# Substitutions in a minibinder for an anti-sigma regulatory factor

The target is an anti-sigma regulatory factor (Ser/Thr protein kinase) from Nonomuraea.

Target sequence: MGLLKVDFDESCLVRTRHAVLACARAQGVTGERLGDFLSAVNECLVNAVEHGGGRGRLRLWREDGPEGGRLVCEIADDGDGIPVEVLKRESLPAASAPGGRGIWLMRRLSDEVVFLTGPAGTTVRIALKLPAQAGAARTR

Starting minibinder: MSLGERERHLIEAARELVRIQTLLFERKANAKEAEEMAREFKRQFSLDDPVVRRQLRVLREEIEYAKRREAAE

Structure prediction before any mutation:
Amino acid sequence: MGLLKVDFDESCLVRTRHAVLACARAQGVTGERLGDFLSAVNECLVNAVEHGGGRGRLRLWREDGPEGGRLVCEIADDGDGIPVEVLKRESLPAASAPGGRGIWLMRRLSDEVVFLTGPAGTTVRIALKLPAQAGAARTR
Amino acid sequence: MSLGERERHLIEAARELVRIQTLLFERKANAKEAEEMAREFKRQFSLDDPVVRRQLRVLREEIEYAKRREAAE
Repeated sequence: MGLLKVDFDESCLVRTRHAVLACARAQGVTGERLGDFLSAVNECLVNAVEHGGGRGRLRLWREDGPEGGRLVCEIADDGDGIPVEVLKRESLPAASAPGGRGIWLMRRLSDEVVFLTGPAGTTVRIALKLPAQAGAARTR
Repeated sequence: MSLGERERHLIEAARELVRIQTLLFERKANAKEAEEMAREFKRQFSLDDPVVRRQLRVLREEIEYAKRREAAE
């Protein structure tokens, strides 16, 4: 179920973040899990603006399954991509490192994060498991 | 600061940013109150970390948006 579709640039980051916040709350995400999800999305939006050519496309949707739903946020840019060596790091890079700390944070704060990246741009998919009583039970 | 402490601190800073962002979004804090929270954020979290500096920049963007909204109201 599609919840949000936004083309964004630096001038609308606050409004984009607010839209994601509102949609996540409508799906029953609250408290620390809402904070973690939004933090991961924030890092991803900043990456698209700073490294992805200054703009991007955000999609937010809900997927339903036998153990409940998932909230999925996908952010795509047309930048130069993320170097493989940055994506391969599993540990928190040093503060002096040229990158990767935001990616580390996305991975720690999301139930799932997937990167599809190359010379034509990057797409990041961030997912969060939803509470069992979310709107899925009501859609019968 | 140990590695585990640095990891925890980074996560805590991210969560504090969104907490303040949410208060502003819900109109439970105004821009002036959020400025004070941003000053506390700067005292509480290490600005040696470039991610923490970016989080503070995001917080300032949220506050600037709130200031403009309040001036128009």

Every structure and binding outcome here comes from computation rather than measurement.

## R54Y + E61M

What happens when two charged residues in the binder's helix 3 become uncharged?

The pair is predicted to impair binding relative to the parent sequence, meaning the best design so far. Binder Arg54 forms a salt bridge with target Glu43 and rests against Val46, whereas tyrosine only grazes target Glu50. Binder Met61 trades a salt bridge with target Arg17 for contact with Leu13. Lost charge pairing may contribute, although binder Arg57 gains a bridge to target Glu10. The start remains the parent.

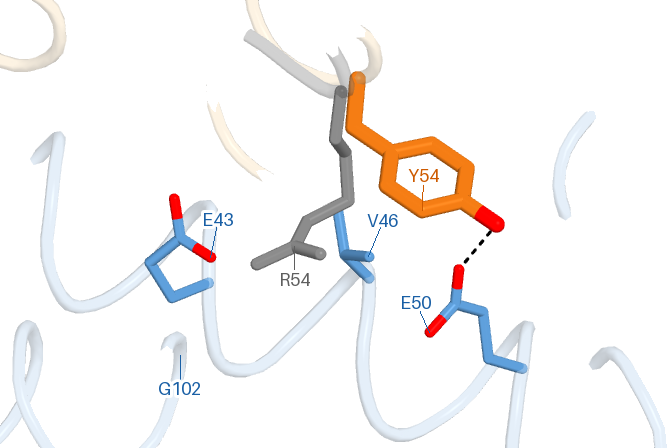
R54Y, with the old side chain gray, the new one orange, and target Glu43, Val46 and Glu50 blue. Only one of the repeated predictions is pictured each time, with dashes for its possible hydrogen bonds; the text goes by what most predictions agree on, which may be fewer bonds.

## A14S + E62F

How does the binder fare with a hydroxyl in helix 1 and a new ring in helix 3?

The predicted effect is negative. Binder Ser14 hydrogen-bonds to target Ser39, as the alanine backbone does. Binder Phe62 lies against target Val14, Arg17 and His18, but cannot reproduce glutamate's salt bridge to Arg17 or hydrogen bond to His18. Binder Arg57 also loses its bridge to target Glu50. These polar losses plausibly outweigh the added packing, and the mutant is dropped.

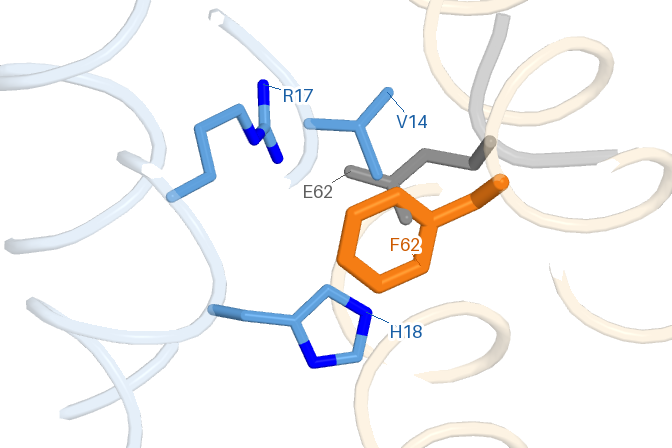
E62F beside target Val14, Arg17 and His18.

## R15E + E62V

What follows from reversing a charge in helix 1 and removing one in helix 3?

By the model, this mutant is far less likely to bind, and it is discarded. It cannot be placed reliably on the target, so its contacts are unknown. In the parent, binder Arg15 pairs with target Glu32 and Asp36, which would probably repel a glutamate. Valine also lacks the polar group of binder Glu62, so either substitution could contribute.

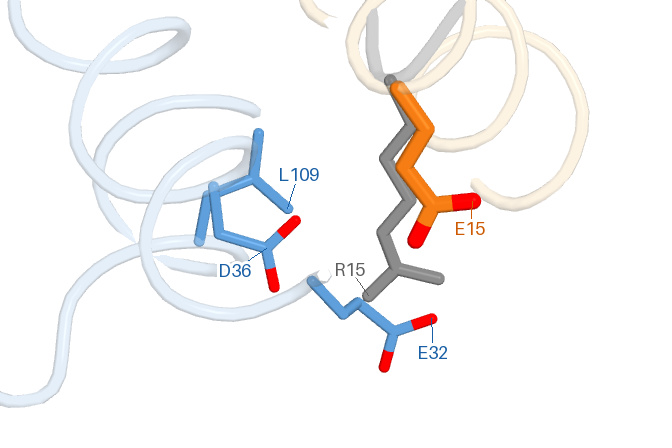
R15E laid onto the parent's pose, near target Glu32 and Asp36.

## R15H + F25V

What do histidine and valine do at these helix 1 positions?

Predicted binding is about the same, and the parent stays. Binder His15 gives up arginine's salt bridges but hydrogen-bonds to target Asp36 and touches Gly35. Binder Val25 meets target His18 and Leu21, as phenylalanine does. A hydrogen bond donor may therefore be enough beside this acidic patch.

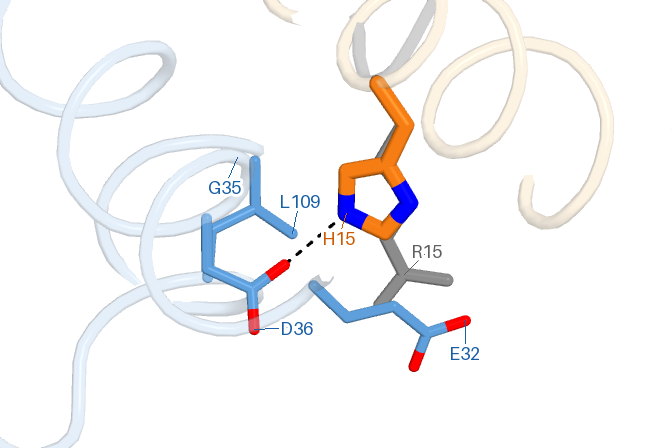
R15H with target Glu32, Gly35 and Asp36.

## E7A + I11A

How does trimming two helix 1 side chains to alanine affect the design?

It is predicted to impair binding, so neither substitution is kept. Binder Ala7 retains target Trp104 but loses Leu92. Binder Ile11 sits against target Trp104 and Leu109, while alanine only brushes Leu105 and Arg108. Thinner coverage of this hydrophobic surface is a likely cause.

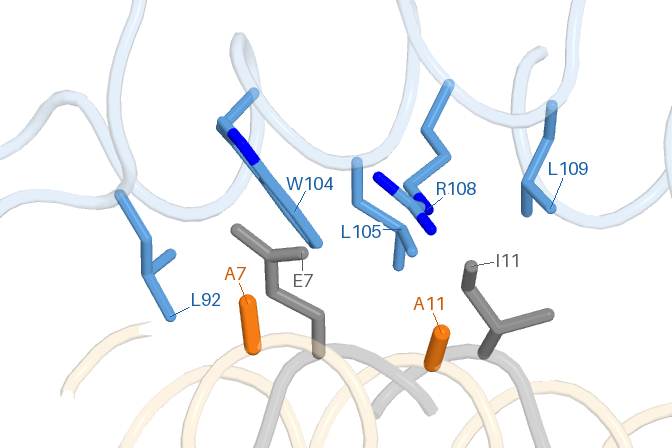
I11A and E7A near target Leu92, Trp104 and Leu109.

## F25H + V51I

What comes of a more polar ring in helix 1 and a larger branched residue in helix 3?

The predicted effect is neutral, leaving the parent in place. Binder His25 preserves contact with target His18 and Leu21. Binder Ile51 reaches beyond target Arg101 to Glu43 and Leu105, while binder Ile11 loses target Leu109. The gains and losses may offset each other.

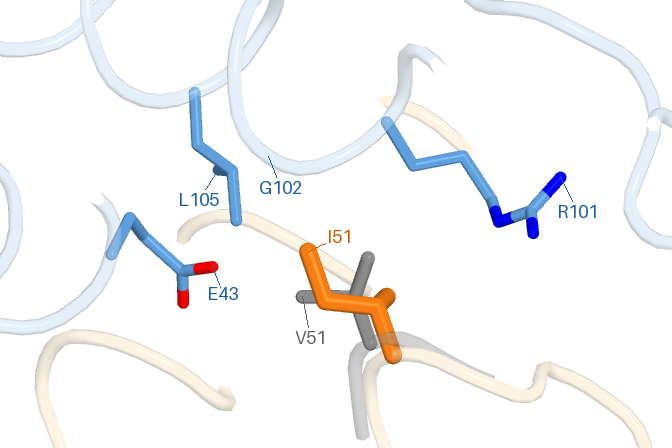
V51I among target Glu43, Arg101 and Leu105.

## F25L + D49W

What if leucine enters helix 1 and tryptophan replaces a loop aspartate?

The predicted effect is strongly negative, and the mutant is set aside. Binder Leu25 still touches target His18 and Leu21. Binder Trp49 spreads over target Leu92, Ala95 and Arg101, but forfeits aspartate's salt bridge to Arg101. Binder Ile11 and Ala14 also lose contacts. Since valine and histidine appear tolerated at position 25, the bulky, uncharged loop residue is the likelier cause, though it is not tested alone.

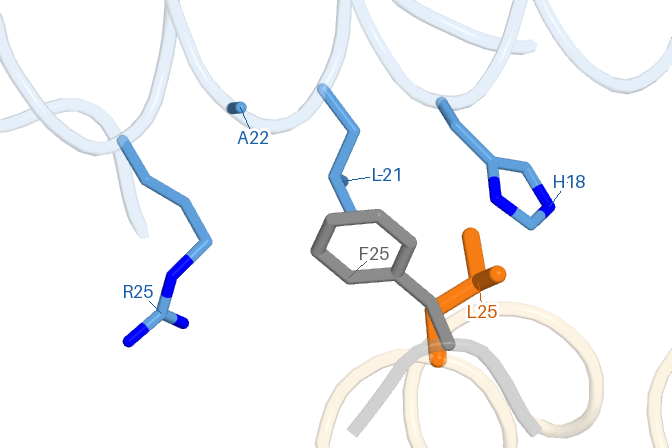
F25L beside target His18 and Leu21.

## E7A + R15A

How does helix 1 respond when two charged residues become alanine?

This mutant is much less likely to bind, by the model, and is not retained. Binder Ala7 again keeps target Trp104 without Leu92. Binder Ala15 makes no consistent contact, giving up the bridges to target Glu32 and Asp36. The decline exceeds that of E7A + I11A, suggesting that a polar partner for these acids matters more than bulk at position 11.

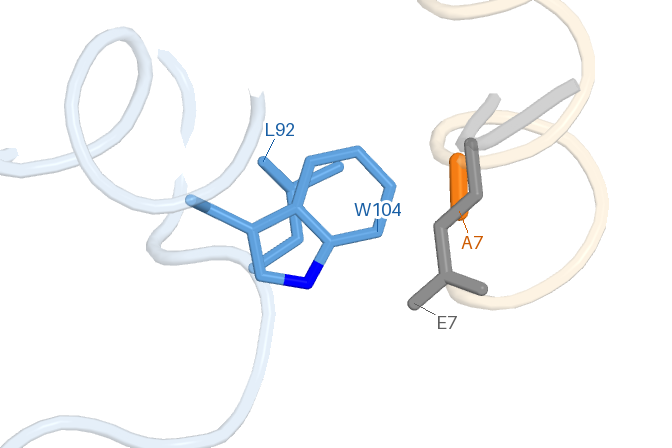
E7A with target Leu92 and Trp104.

## V18A + V58I

What results from shrinking a valine in helix 1 and enlarging one in helix 3?

The pair is predicted to improve binding, and this mutant becomes the parent sequence. Binder Ala18 keeps target Gly35 while releasing Leu38 and Ser39. Binder Gln21 now touches target Leu38 and hydrogen-bonds to Asn42. Binder Ile58 adds target Asn42 to its contact with Arg17. Redistributing bulk may let the helices settle more snugly, but neither substitution can be credited separately.

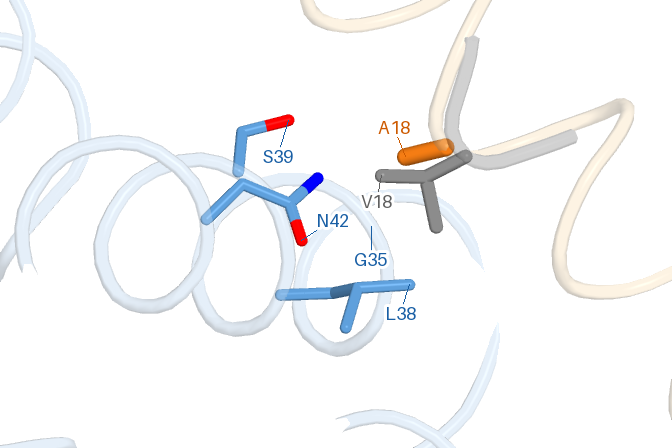
V18A facing target Gly35, Leu38, Ser39 and Asn42.

## I11V + Y65F

Does removing a methyl group in helix 1 and a hydroxyl in helix 3 matter?

Predicted binding is essentially unchanged, so the parent stands. Binder Val11 maintains contact with target Trp104, and binder Phe65 with target Val14 and His18. Neither deleted group seems necessary for that packing.

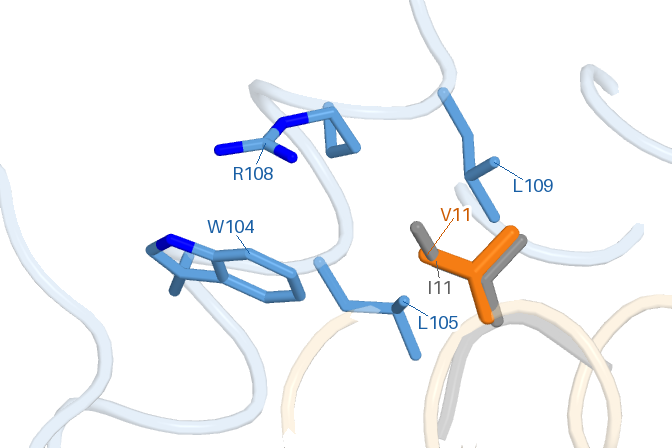
I11V near target Trp104, Leu105 and Leu109.

## I58W + Y65S

What happens when helix 3 gains one aromatic side chain and loses another?

The model makes binding less likely, and the parent is kept. Binder Trp58 adds contact with target Val46, but binder Ser65 no longer covers target Val14 and His18. Binder Gln21 loses its hydrogen bond to target Asn42, and binder Glu61 its bridge to target Arg17. Crowding by tryptophan, loss of the tyrosine ring, or both could be responsible.

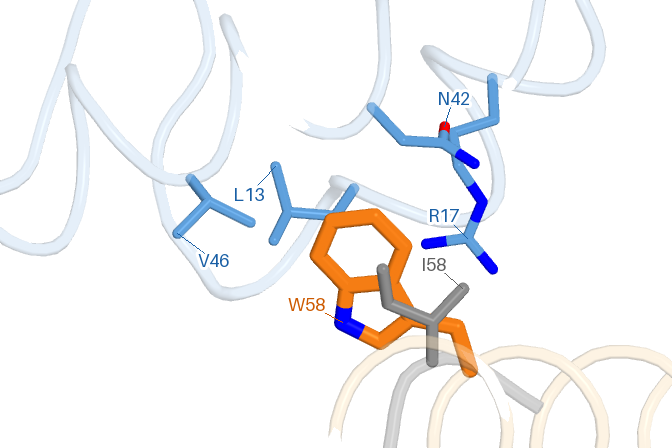
I58W among target Arg17, Asn42 and Val46.

## E7Y + Q21L

How do two more hydrophobic residues in helix 1 fare?

They make little predicted difference and are not carried forward. Binder Tyr7 keeps target Leu92 and Trp104 and adds a hydrogen bond to the Leu92 backbone. Binder Leu21 retains target Leu38 but cannot hydrogen-bond to Asn42. The changes may cancel, or each may matter little.

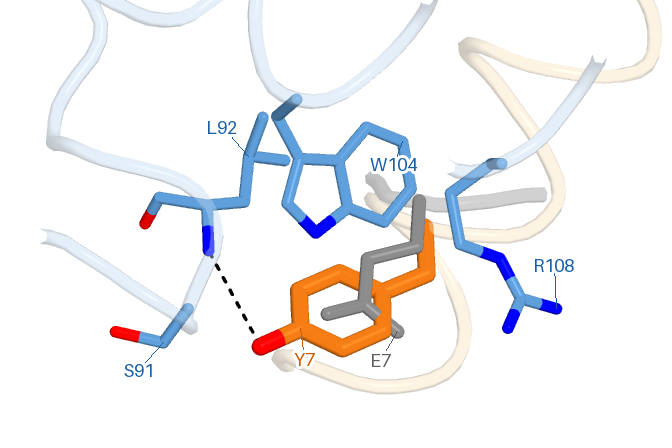
E7Y beside target Leu92 and Trp104.

## L3I + R54I

What is the effect of placing isoleucine in both helix 1 and helix 3?

The mutant is about as likely to bind, by the model, and the parent remains. Binder position 3 loses only a glancing contact with target Leu92. Binder Ile54 keeps target Val46 without the bridge to Glu43, and binder Asp49 loses its bridge to target Arg101. Neither bridge seems indispensable, so poor fit may better explain the earlier mutants containing Tyr54 or Trp49.

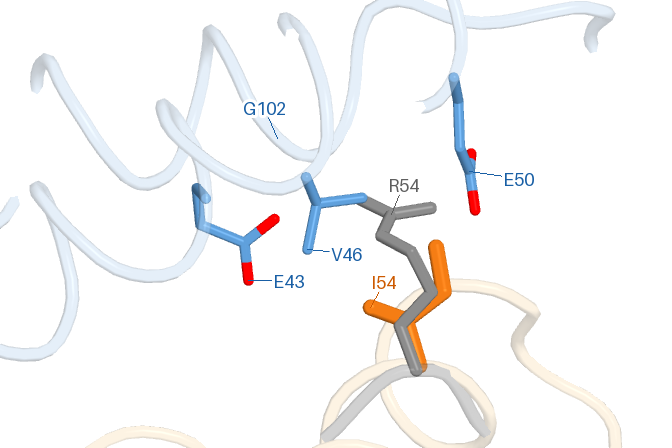
R54I with target Glu43, Val46 and Glu50.

## T22I + E61M

What if a helix 1 threonine and a helix 3 glutamate both turn hydrophobic?

Predicted binding holds level, and neither substitution is adopted. Binder Thr22 only skims target Leu21, Leu34 and Leu38, whereas isoleucine settles against the first two. Binder Met61 exchanges the bridge to target Arg17 for contact with Leu13 and Val14, and binder Ile58 loses target Asn42. Better packing may balance these losses.

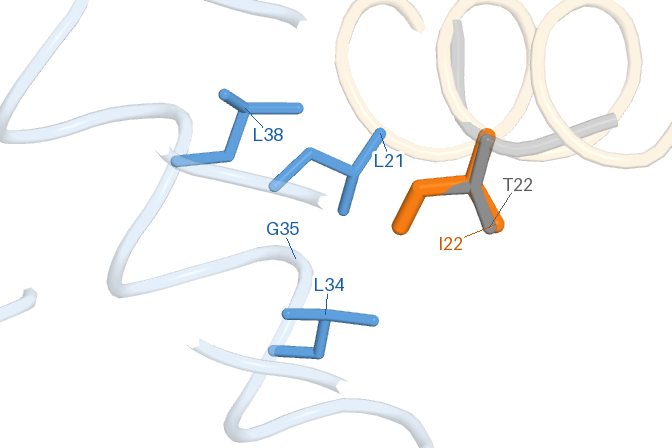
T22I facing target Leu21, Leu34 and Leu38.

## L10M + T22L

How do methionine and leucine perform at these helix 1 sites?

The predicted effect is positive, and both pass into the parent sequence. Binder Met10 adds target Arg101 to the existing contacts with Leu92, Trp104 and Leu105. Binder Leu22 nestles against target Leu21, Leu34 and Leu38, a nonpolar patch that should suit it better than the small, polar threonine. Binder Phe25 also gains target Arg25. Fuller packing plausibly explains the result.

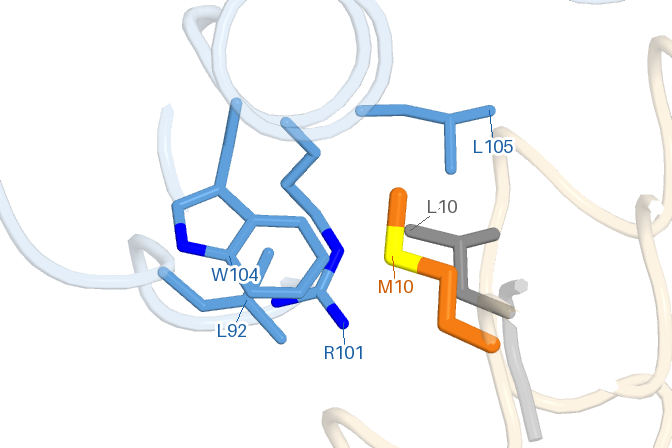
L10M among target Leu92, Arg101, Trp104 and Leu105.

## R6Q + M10L

What happens when leucine returns to position 10, with glutamine one helical turn away?

There is no appreciable predicted change, so the parent is retained. Binder Gln6, like arginine, hardly reaches the target. Binder Leu10 holds target Trp104 and Leu105 but releases Leu92 and Arg101. This points to binder Leu22 as the main source of the preceding gain, although R6Q prevents a clean comparison.

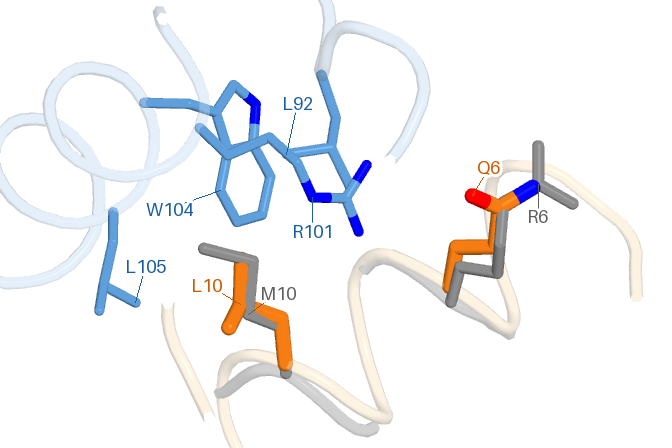
M10L and R6Q near target Leu92, Arg101, Trp104 and Leu105.

## A14L + F25L

What does leucine do in place of both a small and a large helix 1 residue?

The combination is predicted to impair binding and is dropped. Binder Leu14 touches target Leu105, as alanine does, but binder Met10 loses target Arg101 and Leu105, possibly through crowding. Binder Leu25 keeps target His18 and Leu21 while losing Ala22 and Arg25. Both mutants containing F25L fare worse, so it cannot be ruled out as a cause.

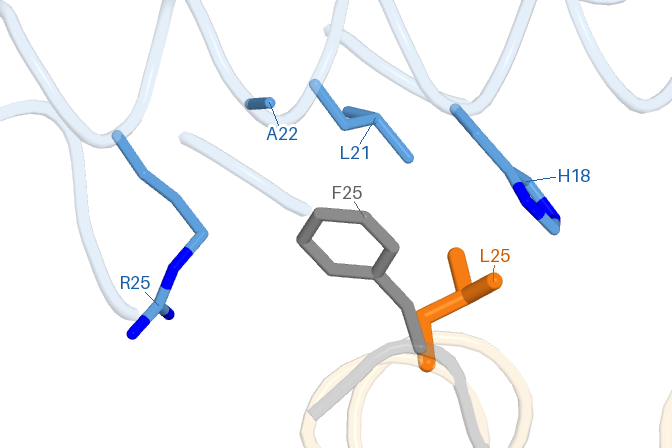
F25L with target His18, Leu21, Ala22 and Arg25.

## V18A + V58I + L10M + T22L

The best design overall carries these four substitutions and is, by the model, far more likely to bind than the start.

Final sequence: MSLGERERHMIEAARELARIQLLLFERKANAKEAEEMAREFKRQFSLDDPVVRRQLRILREEIEYAKRREAAE

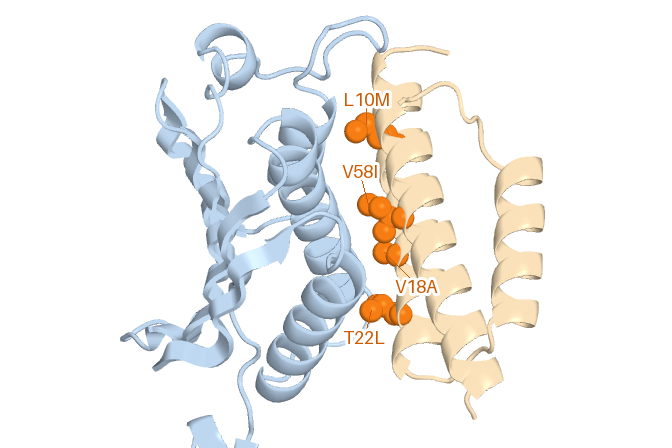
The final complex, with the target pale blue, the binder pale orange, and side chains that differ from the start as orange spheres.

## What the target wants from a binder

Along binder helix 1, the predictions favor nonpolar side chains of fitted size. These are leucine or methionine at 10 and isoleucine or valine at 11 against target Trp104, alanines at 14 and 18, and leucine at 22 against target Leu21, Leu34 and Leu38. Binder position 15 does best with a partner for the target's acidic Glu32 and Asp36 patch, either arginine or histidine.

Along helix 3, they favor isoleucine at 58 near target Asn42, glutamate at 62 for target Arg17 and His18, and an aromatic ring at 65 over target Val14 and His18. The salt bridges from binder positions 54 and 61 appear replaceable in some combinations.

The predictions disfavor mutants with glutamate or alanine at 15, hydrophobic residues at 62, very short side chains at 7, 11 or 65, leucine at 14 or 25, or large rings at 49, 54 or 58. Because the substitutions come in pairs, each single-position preference remains an inference.